Side-chain substitutions in an Fv against an Aeromonas caviae tetratricopeptide repeat protein

This site poses a mixed chemical problem: its helices display aromatic and aliphatic side chains beside lysines and an asparagine, so a binder must cover greasy surface without stranding polar groups. The target is a tetratricopeptide repeat protein from Aeromonas caviae, and the binder is an antibody Fv. All structures here are models, and every binding effect is predicted from them rather than measured.

Target: GQDEHKAVTWYRAAAEQGFAAAQFHLGVMYTKGQGVAKDYSQAVAWSRLAAEQGHVQAQYFLGWMYTNGL

Starting Fv: VH: EVQLVQSGAEVKKPGASVKVSCKASGYTFTRRYMHWVRQAPGQGLEWIGGILPRDGRTIYRRKFQGRVTMTADTSTSTVYMELSSLRSEDTAVYYCAREHHFKLDYWGQGTLVTVSS VL: DVQVTQSPSSLSASVGDRVTITCRSSQSLDDDGIFTFISWYLHKPGKAPQLLIYEASDRASGVPDRFSGSGSGTDFTLTISSLQPEDFATYYCMQMNMSSITFGQGTKVEIK

Computed backbone of the complex, before any changes:
């Protein structure tokens, strides 16, 4: 809803600054369509950035997306 | 088009083992988990486990840990499920199913395994 | 272990009726359900299960509009807006995460 849209704005700002936790969370929001339209390409892109910085949950999720054809 | 074709029906005695095959075609076999799901008479669907053919890693439901072995042959695009120490409650139709986009989108035709004394 | 509870276990309905089946997960195992996905399947005797709904609300290719899914968190619903003769079957919800798949116990839909 509206709270999710506001949350996306804050997570995007932090993710664009390179904070891995925010990058992962933004990837999740694109996966679930929370505050943004569902978009697996964006989900993979943001999750990859977090994973490349060593974010463990992002690494697991990226791997699972890969084995699901994403 | 994706197809999953399973081996034929089996009749086994208690204590024996059974090995069911599932041959896949129409997609990149190594890059997707293949799962096994069964249905005993009068019962619901029950997940047994899954395998990723690329490296053979497996996930088994705890109930079956120690009795089930899943393997993959990438040269023939075939997954195998072996269930040991069979008992009458293992009588069921066994299905293979492909994991894709967080769902089981294609299923094999099923293999009836009957365990009778 | 994740528990998936489906209700009702069975129901009788007439052609044209609206049918609602619910599915409740005992608990999401991740922080906000990010690793948990729900799908719905139709199963008829002698046939392989057929995917109807994935990601809680998305219809699989070729599935008629009368089937819809909804829900979030731990509570999910499959609705058949106008039951057809070919719809009597057993319906299963399924929860998937990276380490397990769990089916509900099934809902048998019988035609009166």
């Amino acid at each position: 809803g509206q709270d999710e849209h506001k949350a996306v704005t804050w997570y995007r700002a932090a993710a664009e600054q390179g904070f891995a936790a925010a990058q992962f969370h933004l990837g999740v929001m694109y996966t679930k369509g929370q505050g943004v339209a569902k978009d697996y390409s964006q989900a993979v892109a943001w999750s990859r950035l977090a994973a490349e910085q060593g974010h463990v949950q992002a690494q697991y999720f990226l791997g699972w997306m890969y084995t699901n054809g994403l | 088009e994706v197809q999953l074709v399973q081996s034929g029906a089996e009749v086994k005695k208690p204590g024996a083992s059974v090995k069911v095959s599932c041959k896949a075609s129409g997609y990149t076999f190594t890059r997707r988990y293949m799962h096994w799901v069964r249905q005993a008479p009068g019962q619901g669907l029950e997940w047994i486990g899954g395998i990723l053919p690329r490296d053979g890693r497996t996930i088994y439901r705890r109930k079956f840990q120690g009795r089930v072995t899943m393997t993959a042959d990438t040269s023939t695009s075939t997954v195998y499920m072996e269930l040991s120490s069979l008992r009458s409650e293992d009588t069921a139709v066994y299905y293979c199913a492909r994991e894709h986009h967080f769902k089981l989108d294609y299923w094999g035709q099923g293999t009836l395994v009957t365990v009778s004394s | 272990d994740v528990q998936v509870t489906q209700s009702p276990s069975s129901l009788s309905a007439s052609v044209g009726d609206r049918v609602t089946i619910t599915c409740r997960s005992s608990q999401s195992l991740d922080d906000d359900g990010i690793f948990t996905f729900i799908s719905w399947y139709l199963h008829k005797p002698g046939k392989a299960p057929q995917l109807l709904i994935y990601e809680a609300s998305d219809r699989a290719s070729g599935v008629p509009d009368r089937f819809s899914g909804s829900g979030s968190g731990t509570d999910f619903t499959l609705t058949i807006s106008s039951l057809q003769p070919e719809d009597f079957a057993t319906y299963y919800c399924m929860q998937m995460n990276m380490s397990s798949i769990t089916f509900g116990q099934g809902t048998k839909v019988e035609i009166k």

Numbering runs sequentially along each chain, without an antibody scheme. Binder residues are marked heavy or light, and the parent sequence always means the best design so far.

1. Against the parent sequence, light I34V with light M96W is predicted to make a far poorer binder. In the parent, light Ile34 rests on target Phe24 and Val28, and light Met96 on target Trp64. The mutant cannot be placed reliably, so lost packing and crowding by the indole are only possibilities. Neither substitution is kept.

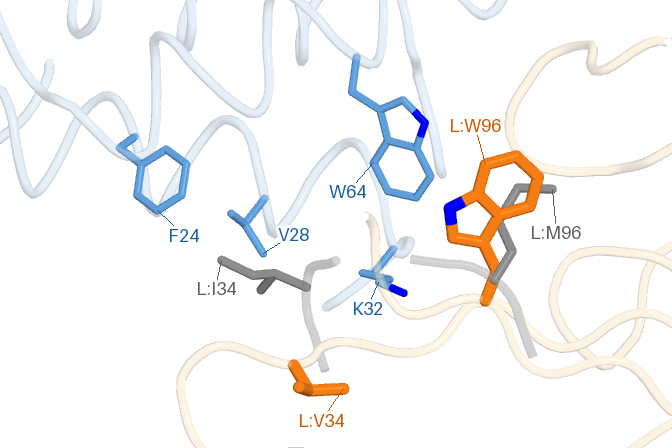
Light I34V and M96W laid onto the parent's pose near target Phe24, Val28, Lys32 and Trp64, with old side chains gray, new ones orange and target residues blue. Throughout, dashed lines are the polar contacts of just the one model drawn; the text goes by what most predictions agree on, which may be fewer bonds.

2. In the mutant with heavy R31S and R32L, predicted binding is stronger than in the parent. Heavy position 31 still only grazes target Tyr66 and Thr67, and heavy Leu32 takes over the packing against target Asn68. Elsewhere, aromatic contacts form with target Tyr40, Phe61 and Trp64, while heavy Leu52 leaves target Thr67. Shedding positive charge may suit this lysine-bearing face, though the substitutions cannot be separated. Both carry forward.

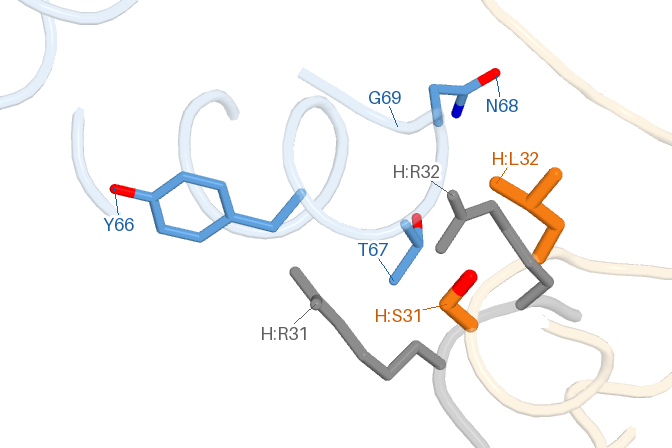
Heavy R31S and R32L beside target Tyr66, Thr67, Asn68 and Gly69.

3. With heavy L32F and light G33L included, the binder is expected to underperform the parent. Heavy Phe32 reaches target Gly69 as well as Asn68, but light Leu33 loses the backbone hydrogen bond that glycine makes to target Lys32. CDR-H3 also loses packing against target Tyr40 and Thr31. Glycine may permit a loop shape that leucine resists, although the larger ring could also be responsible. Both are dropped.

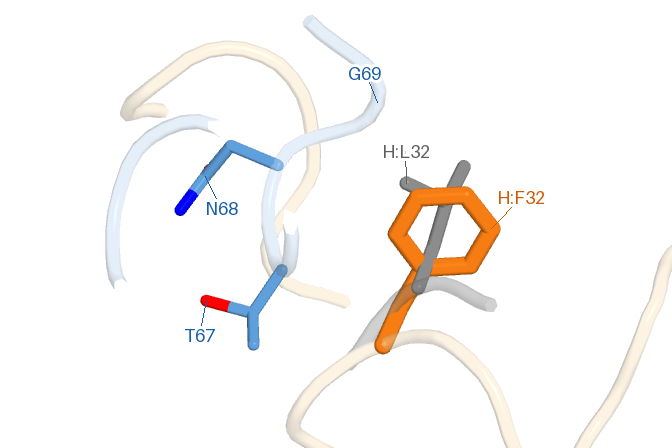
Heavy L32F with target Thr67, Asn68 and Gly69.

4. For heavy S31H with light E55D, the affinity prediction is an improvement over the parent. Heavy His31 stays at the fringe. Light Glu55 merely leans against target Lys38 in this parent, whereas Asp55 forms a salt bridge with it, perhaps because the shorter chain positions the carboxylate better. This mutant becomes the parent sequence.

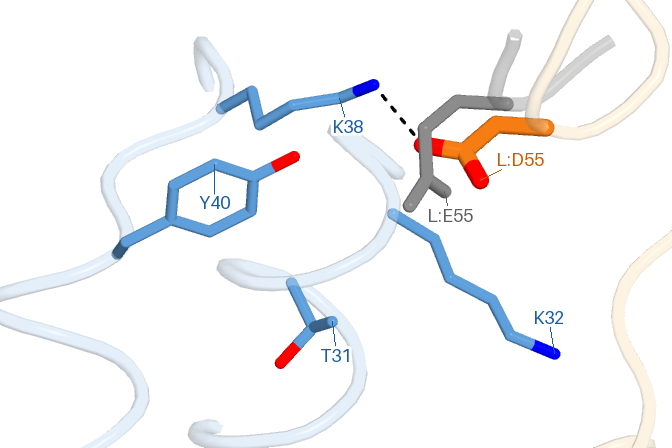
Light E55D near target Thr31, Lys32, Lys38 and Tyr40.

5. Computed affinity following heavy E99H falls far below the parent's. Heavy Glu99 hydrogen-bonds to target Trp64 and Asn68, both of which offer NH donors to a carboxylate. The mutant has no dependable bound model, but a bulkier, mostly neutral imidazole probably cannot serve both partners. Glutamate stays.

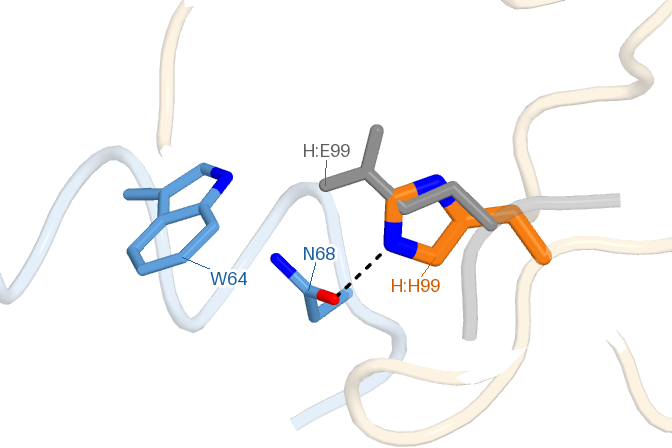
Heavy E99H with target Trp64 and Asn68.

6. Heavy F102K with light N97F produces much looser predicted binding than the parent. Heavy Phe102 nestles among target Thr31, Phe61, Trp64, Met65, Asn68 and Leu70, a largely nonpolar setting where a charge should be costly. Light Asn97 only brushes target Trp64. No convincing complex emerges, and either substitution could be responsible. Both are discarded.

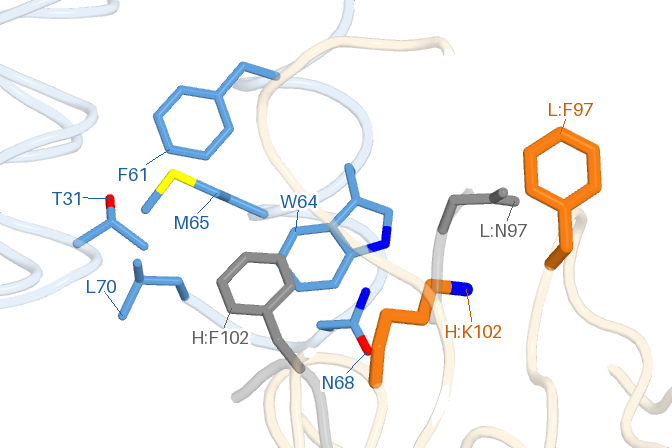
Heavy F102K and light N97F with target Thr31, Phe61, Trp64, Met65, Asn68 and Leu70.

7. Heavy H101R with light N97T is predicted to leave binding about unchanged. Heavy Arg101 keeps histidine's packing against target Tyr40 and Leu70 and its hydrogen bonds to target Asn68. Those bonds use the binder's backbone, which probably explains the tolerance. Light Thr97 remains marginal to target Trp64. The parent stands.

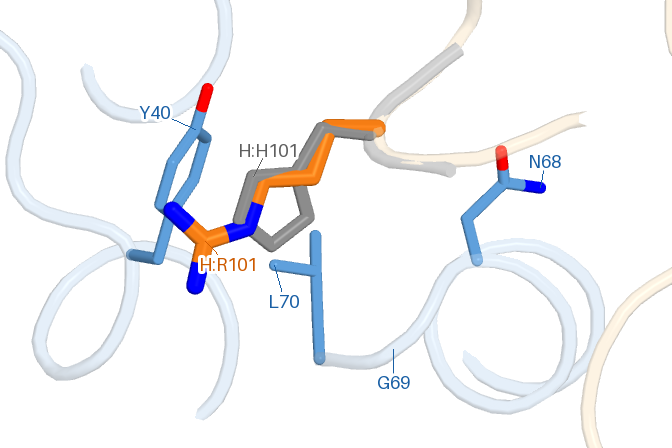
Heavy H101R beside target Tyr40, Asn68, Gly69 and Leu70.

8. In the mutant with heavy F102I and light D58E, modelled binding is far weaker, with no trustworthy placement. Branched isoleucine may fill the hollow beside target Trp64 less well than a flat ring. Lengthening light Asp58 could also disturb its salt bridge with target Lys38. Neither is retained.

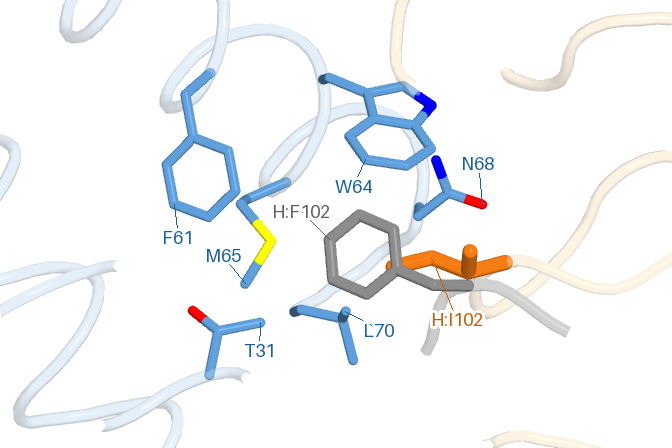
Heavy F102I among target Thr31, Phe61, Trp64, Met65, Asn68 and Leu70.

9. With heavy H31L and light N97F included, the binder is expected to fall far short of the parent. Both original residues lie at the margins, near target Tyr66 and Thr67 and near target Trp64 respectively, and the mutant has no reliable bound structure. The contacts do not explain the loss, though light N97F also appears in mutant 6. The parent is kept.

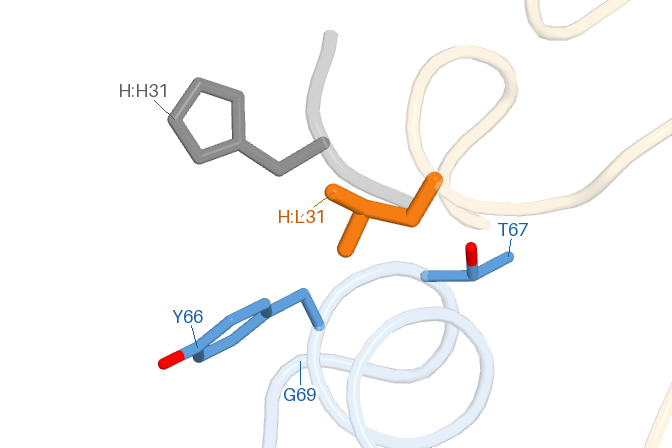
Heavy H31L near target Tyr66, Thr67 and Gly69.

10. For heavy F102M with light M96T, the affinity prediction is a steep decline. Both parent residues lie against target Trp64, so trading a ring for a flexible chain while shortening another side chain may leave that indole poorly covered. The mutant's binding geometry is uncertain, and neither substitution goes forward.

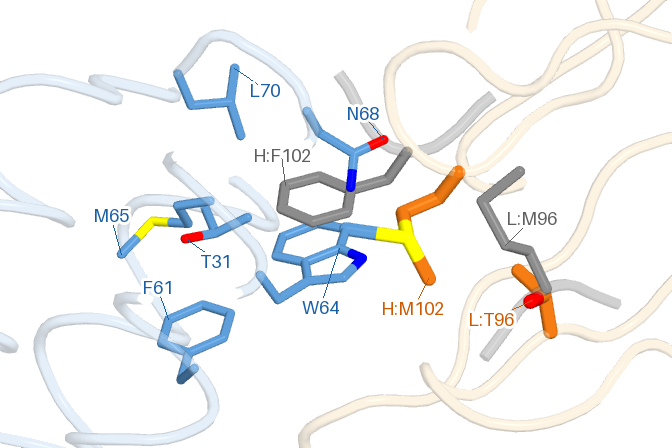
Heavy F102M and light M96T with target Phe61, Trp64, Met65 and neighbours.

11. Computed affinity following light N97M alone decreases sharply, and the Fv finds no well-defined position. Light Asn97's glancing contact with target Trp64 cannot account for this. Since threonine is tolerated and both phenylalanine mutants fare badly, the loop may need a small polar residue here to hold its shape. Asparagine stays.

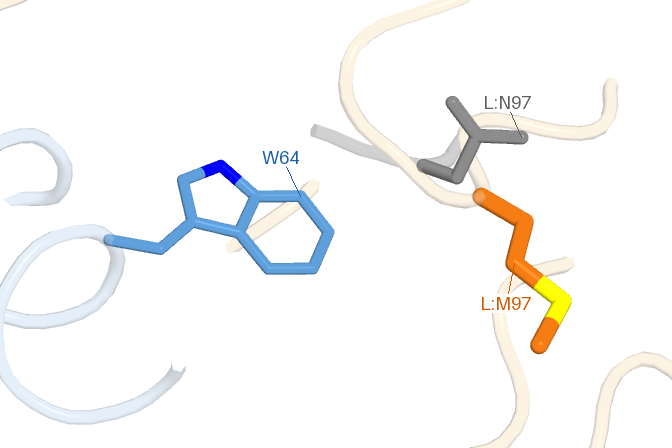
Light N97M laid onto the parent's pose beside target Trp64.

12. Heavy F102G with light M98V produces far looser predicted binding than the parent. Glycine removes the ring that spans the hollow beside target Trp64, while valine shortens light Met98, which lies across target Tyr60 and Trp64. Lost nonpolar contact is a plausible cause, but there is no credible complex to inspect. Both are rejected.

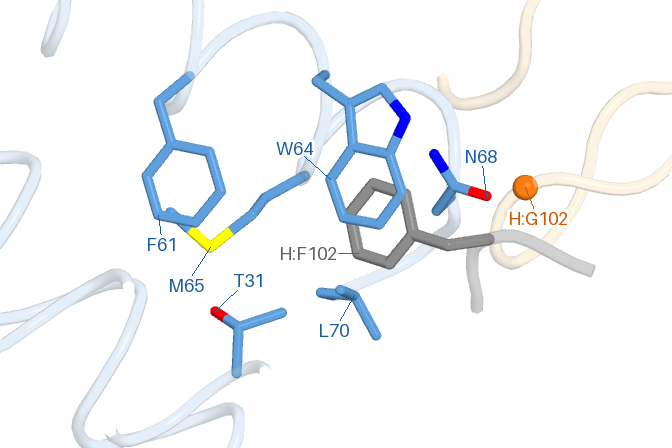
Heavy F102G among target Thr31, Phe61, Trp64, Met65, Asn68 and Leu70.

13. Against the parent, heavy H31T with light I34W is predicted to give a comparable binder. Heavy Thr31 remains peripheral. Light Trp34 keeps isoleucine's contact with target Phe24 and exchanges target Val28 for His25, suggesting room for bulk but little reward for it. The parent is unchanged.

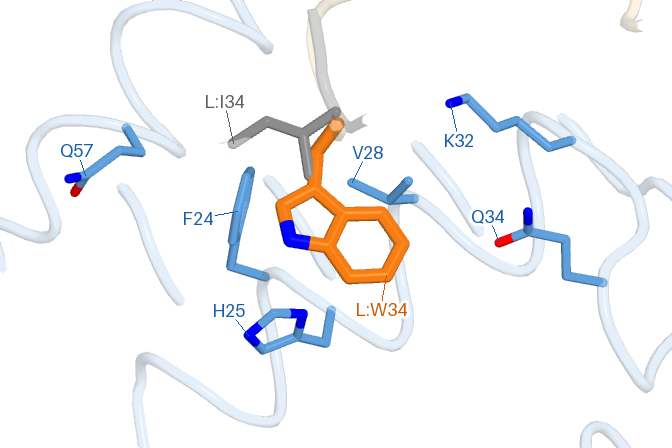
Light I34W near target Phe24, His25, Val28 and neighbours.

14. In the heavy H31S mutant, modelled binding is about as strong as in the parent. Serine, like histidine, only skims target Tyr66 and Thr67. Because this reverses half of mutant 4 at no evident cost, that gain most likely comes from light E55D. Heavy His31 is retained.

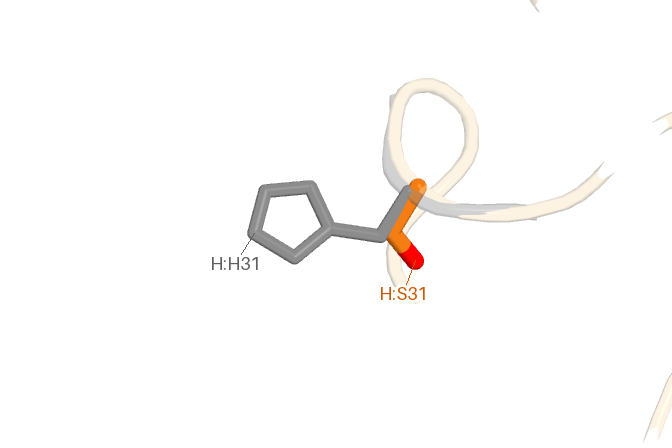
Heavy H31S, with no target residue close enough to draw.

15. With light F35V included, the binder is expected to outbind the parent by a wide margin. In this parent, light Phe35 lies against target Gln57, Tyr60 and Phe61, whereas Val35 sits among target Phe24, Val28 and Phe61. Light Asp30 gains a salt bridge to target Lys32, while light Gly33 loses its hydrogen bond to that lysine and light Ile34 leaves target Phe24 and Val28. The compact side chain seems to let CDR-L1 reseat on this nonpolar patch. It carries forward.

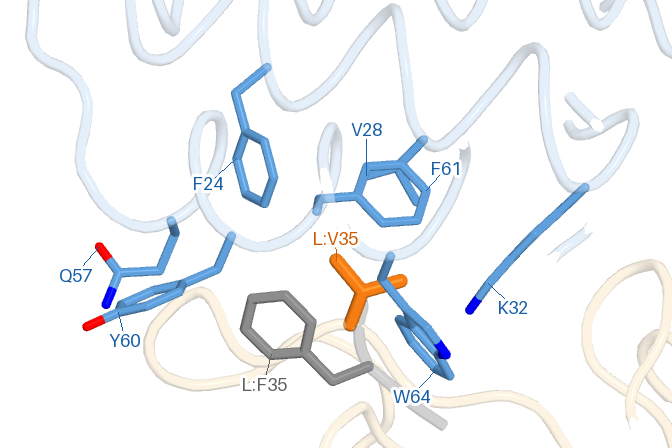
Light F35V with target Phe24, Val28, Lys32, Gln57, Tyr60, Phe61 and Trp64.

16. For heavy E99Q, the affinity prediction is a large decline. Glutamine keeps a hydrogen bond to target Asn68 but loses the one to target Trp64. Heavy Leu32 and Tyr33 also lose their packing, and heavy His101 loses its bond to the target Asn68 backbone. As glutamine nearly matches glutamate in size, the carboxylate itself appears to organize this region, consistent with mutant 5. Glutamate stays.

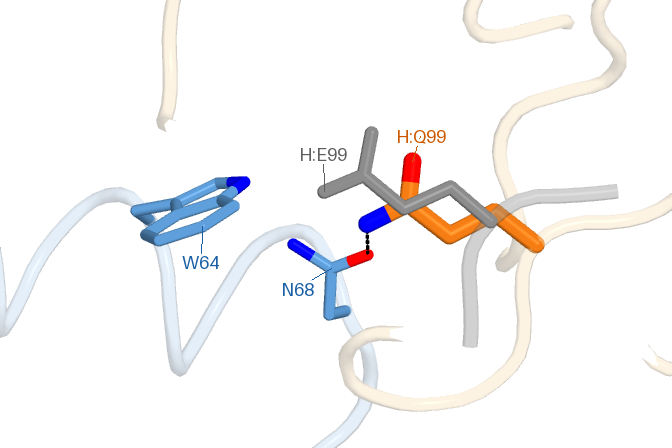
Heavy E99Q beside target Trp64 and Asn68.

17. Computed affinity following light V35P is roughly maintained. Proline keeps contact with target Val28 and Phe61 but not Phe24, and the light Asp30 salt bridge disappears. Light Ile34 now reaches target Gln57 and Trp64, which may compensate. Another compact nonpolar residue therefore seems acceptable, but valine is retained.

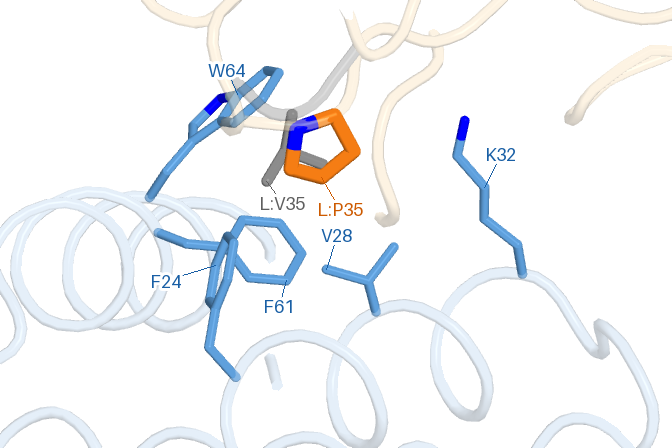
Light V35P near target Phe24, Val28, Lys32, Phe61 and Trp64.

The best design overall is mutant 15, carrying heavy R31H and R32L with light E55D and F35V. It is predicted to bind far better than the start, and its interface is modelled with confidence.

Final Fv: VH: EVQLVQSGAEVKKPGASVKVSCKASGYTFTHLYMHWVRQAPGQGLEWIGGILPRDGRTIYRRKFQGRVTMTADTSTSTVYMELSSLRSEDTAVYYCAREHHFKLDYWGQGTLVTVSS VL: DVQVTQSPSSLSASVGDRVTITCRSSQSLDDDGIVTFISWYLHKPGKAPQLLIYDASDRASGVPDRFSGSGSGTDFTLTISSLQPEDFATYYCMQMNMSSITFGQGTKVEIK

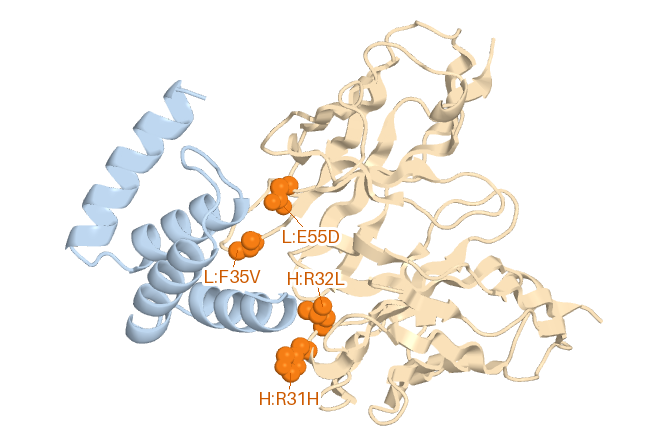
The whole final complex, with the target pale blue, the binder pale orange and side chains that differ from the start as orange spheres.

The predictions favor a binder centred on target Trp64 and Asn68. Heavy position 99 supplies a carboxylate to both, heavy position 101 adds backbone hydrogen bonds as histidine or arginine, and heavy Phe102 and light Phe37, Met96 and Met98 surround the indole. The case for keeping heavy Phe102 and those methionines is suggestive, since each is replaced only alongside another substitution.

Around that centre, the models prefer a compact nonpolar residue at light position 35, facing target Val28 and Phe61, and aspartates at light positions 55 and 58, facing target Lys38. Leucine suits heavy position 32, while heavy position 31 accepts serine, histidine or threonine. The things to avoid are losing the carboxylate at heavy position 99, placing a large hydrophobic residue at light position 97, keeping phenylalanine at light position 35 and, probably, removing the ring at heavy position 102.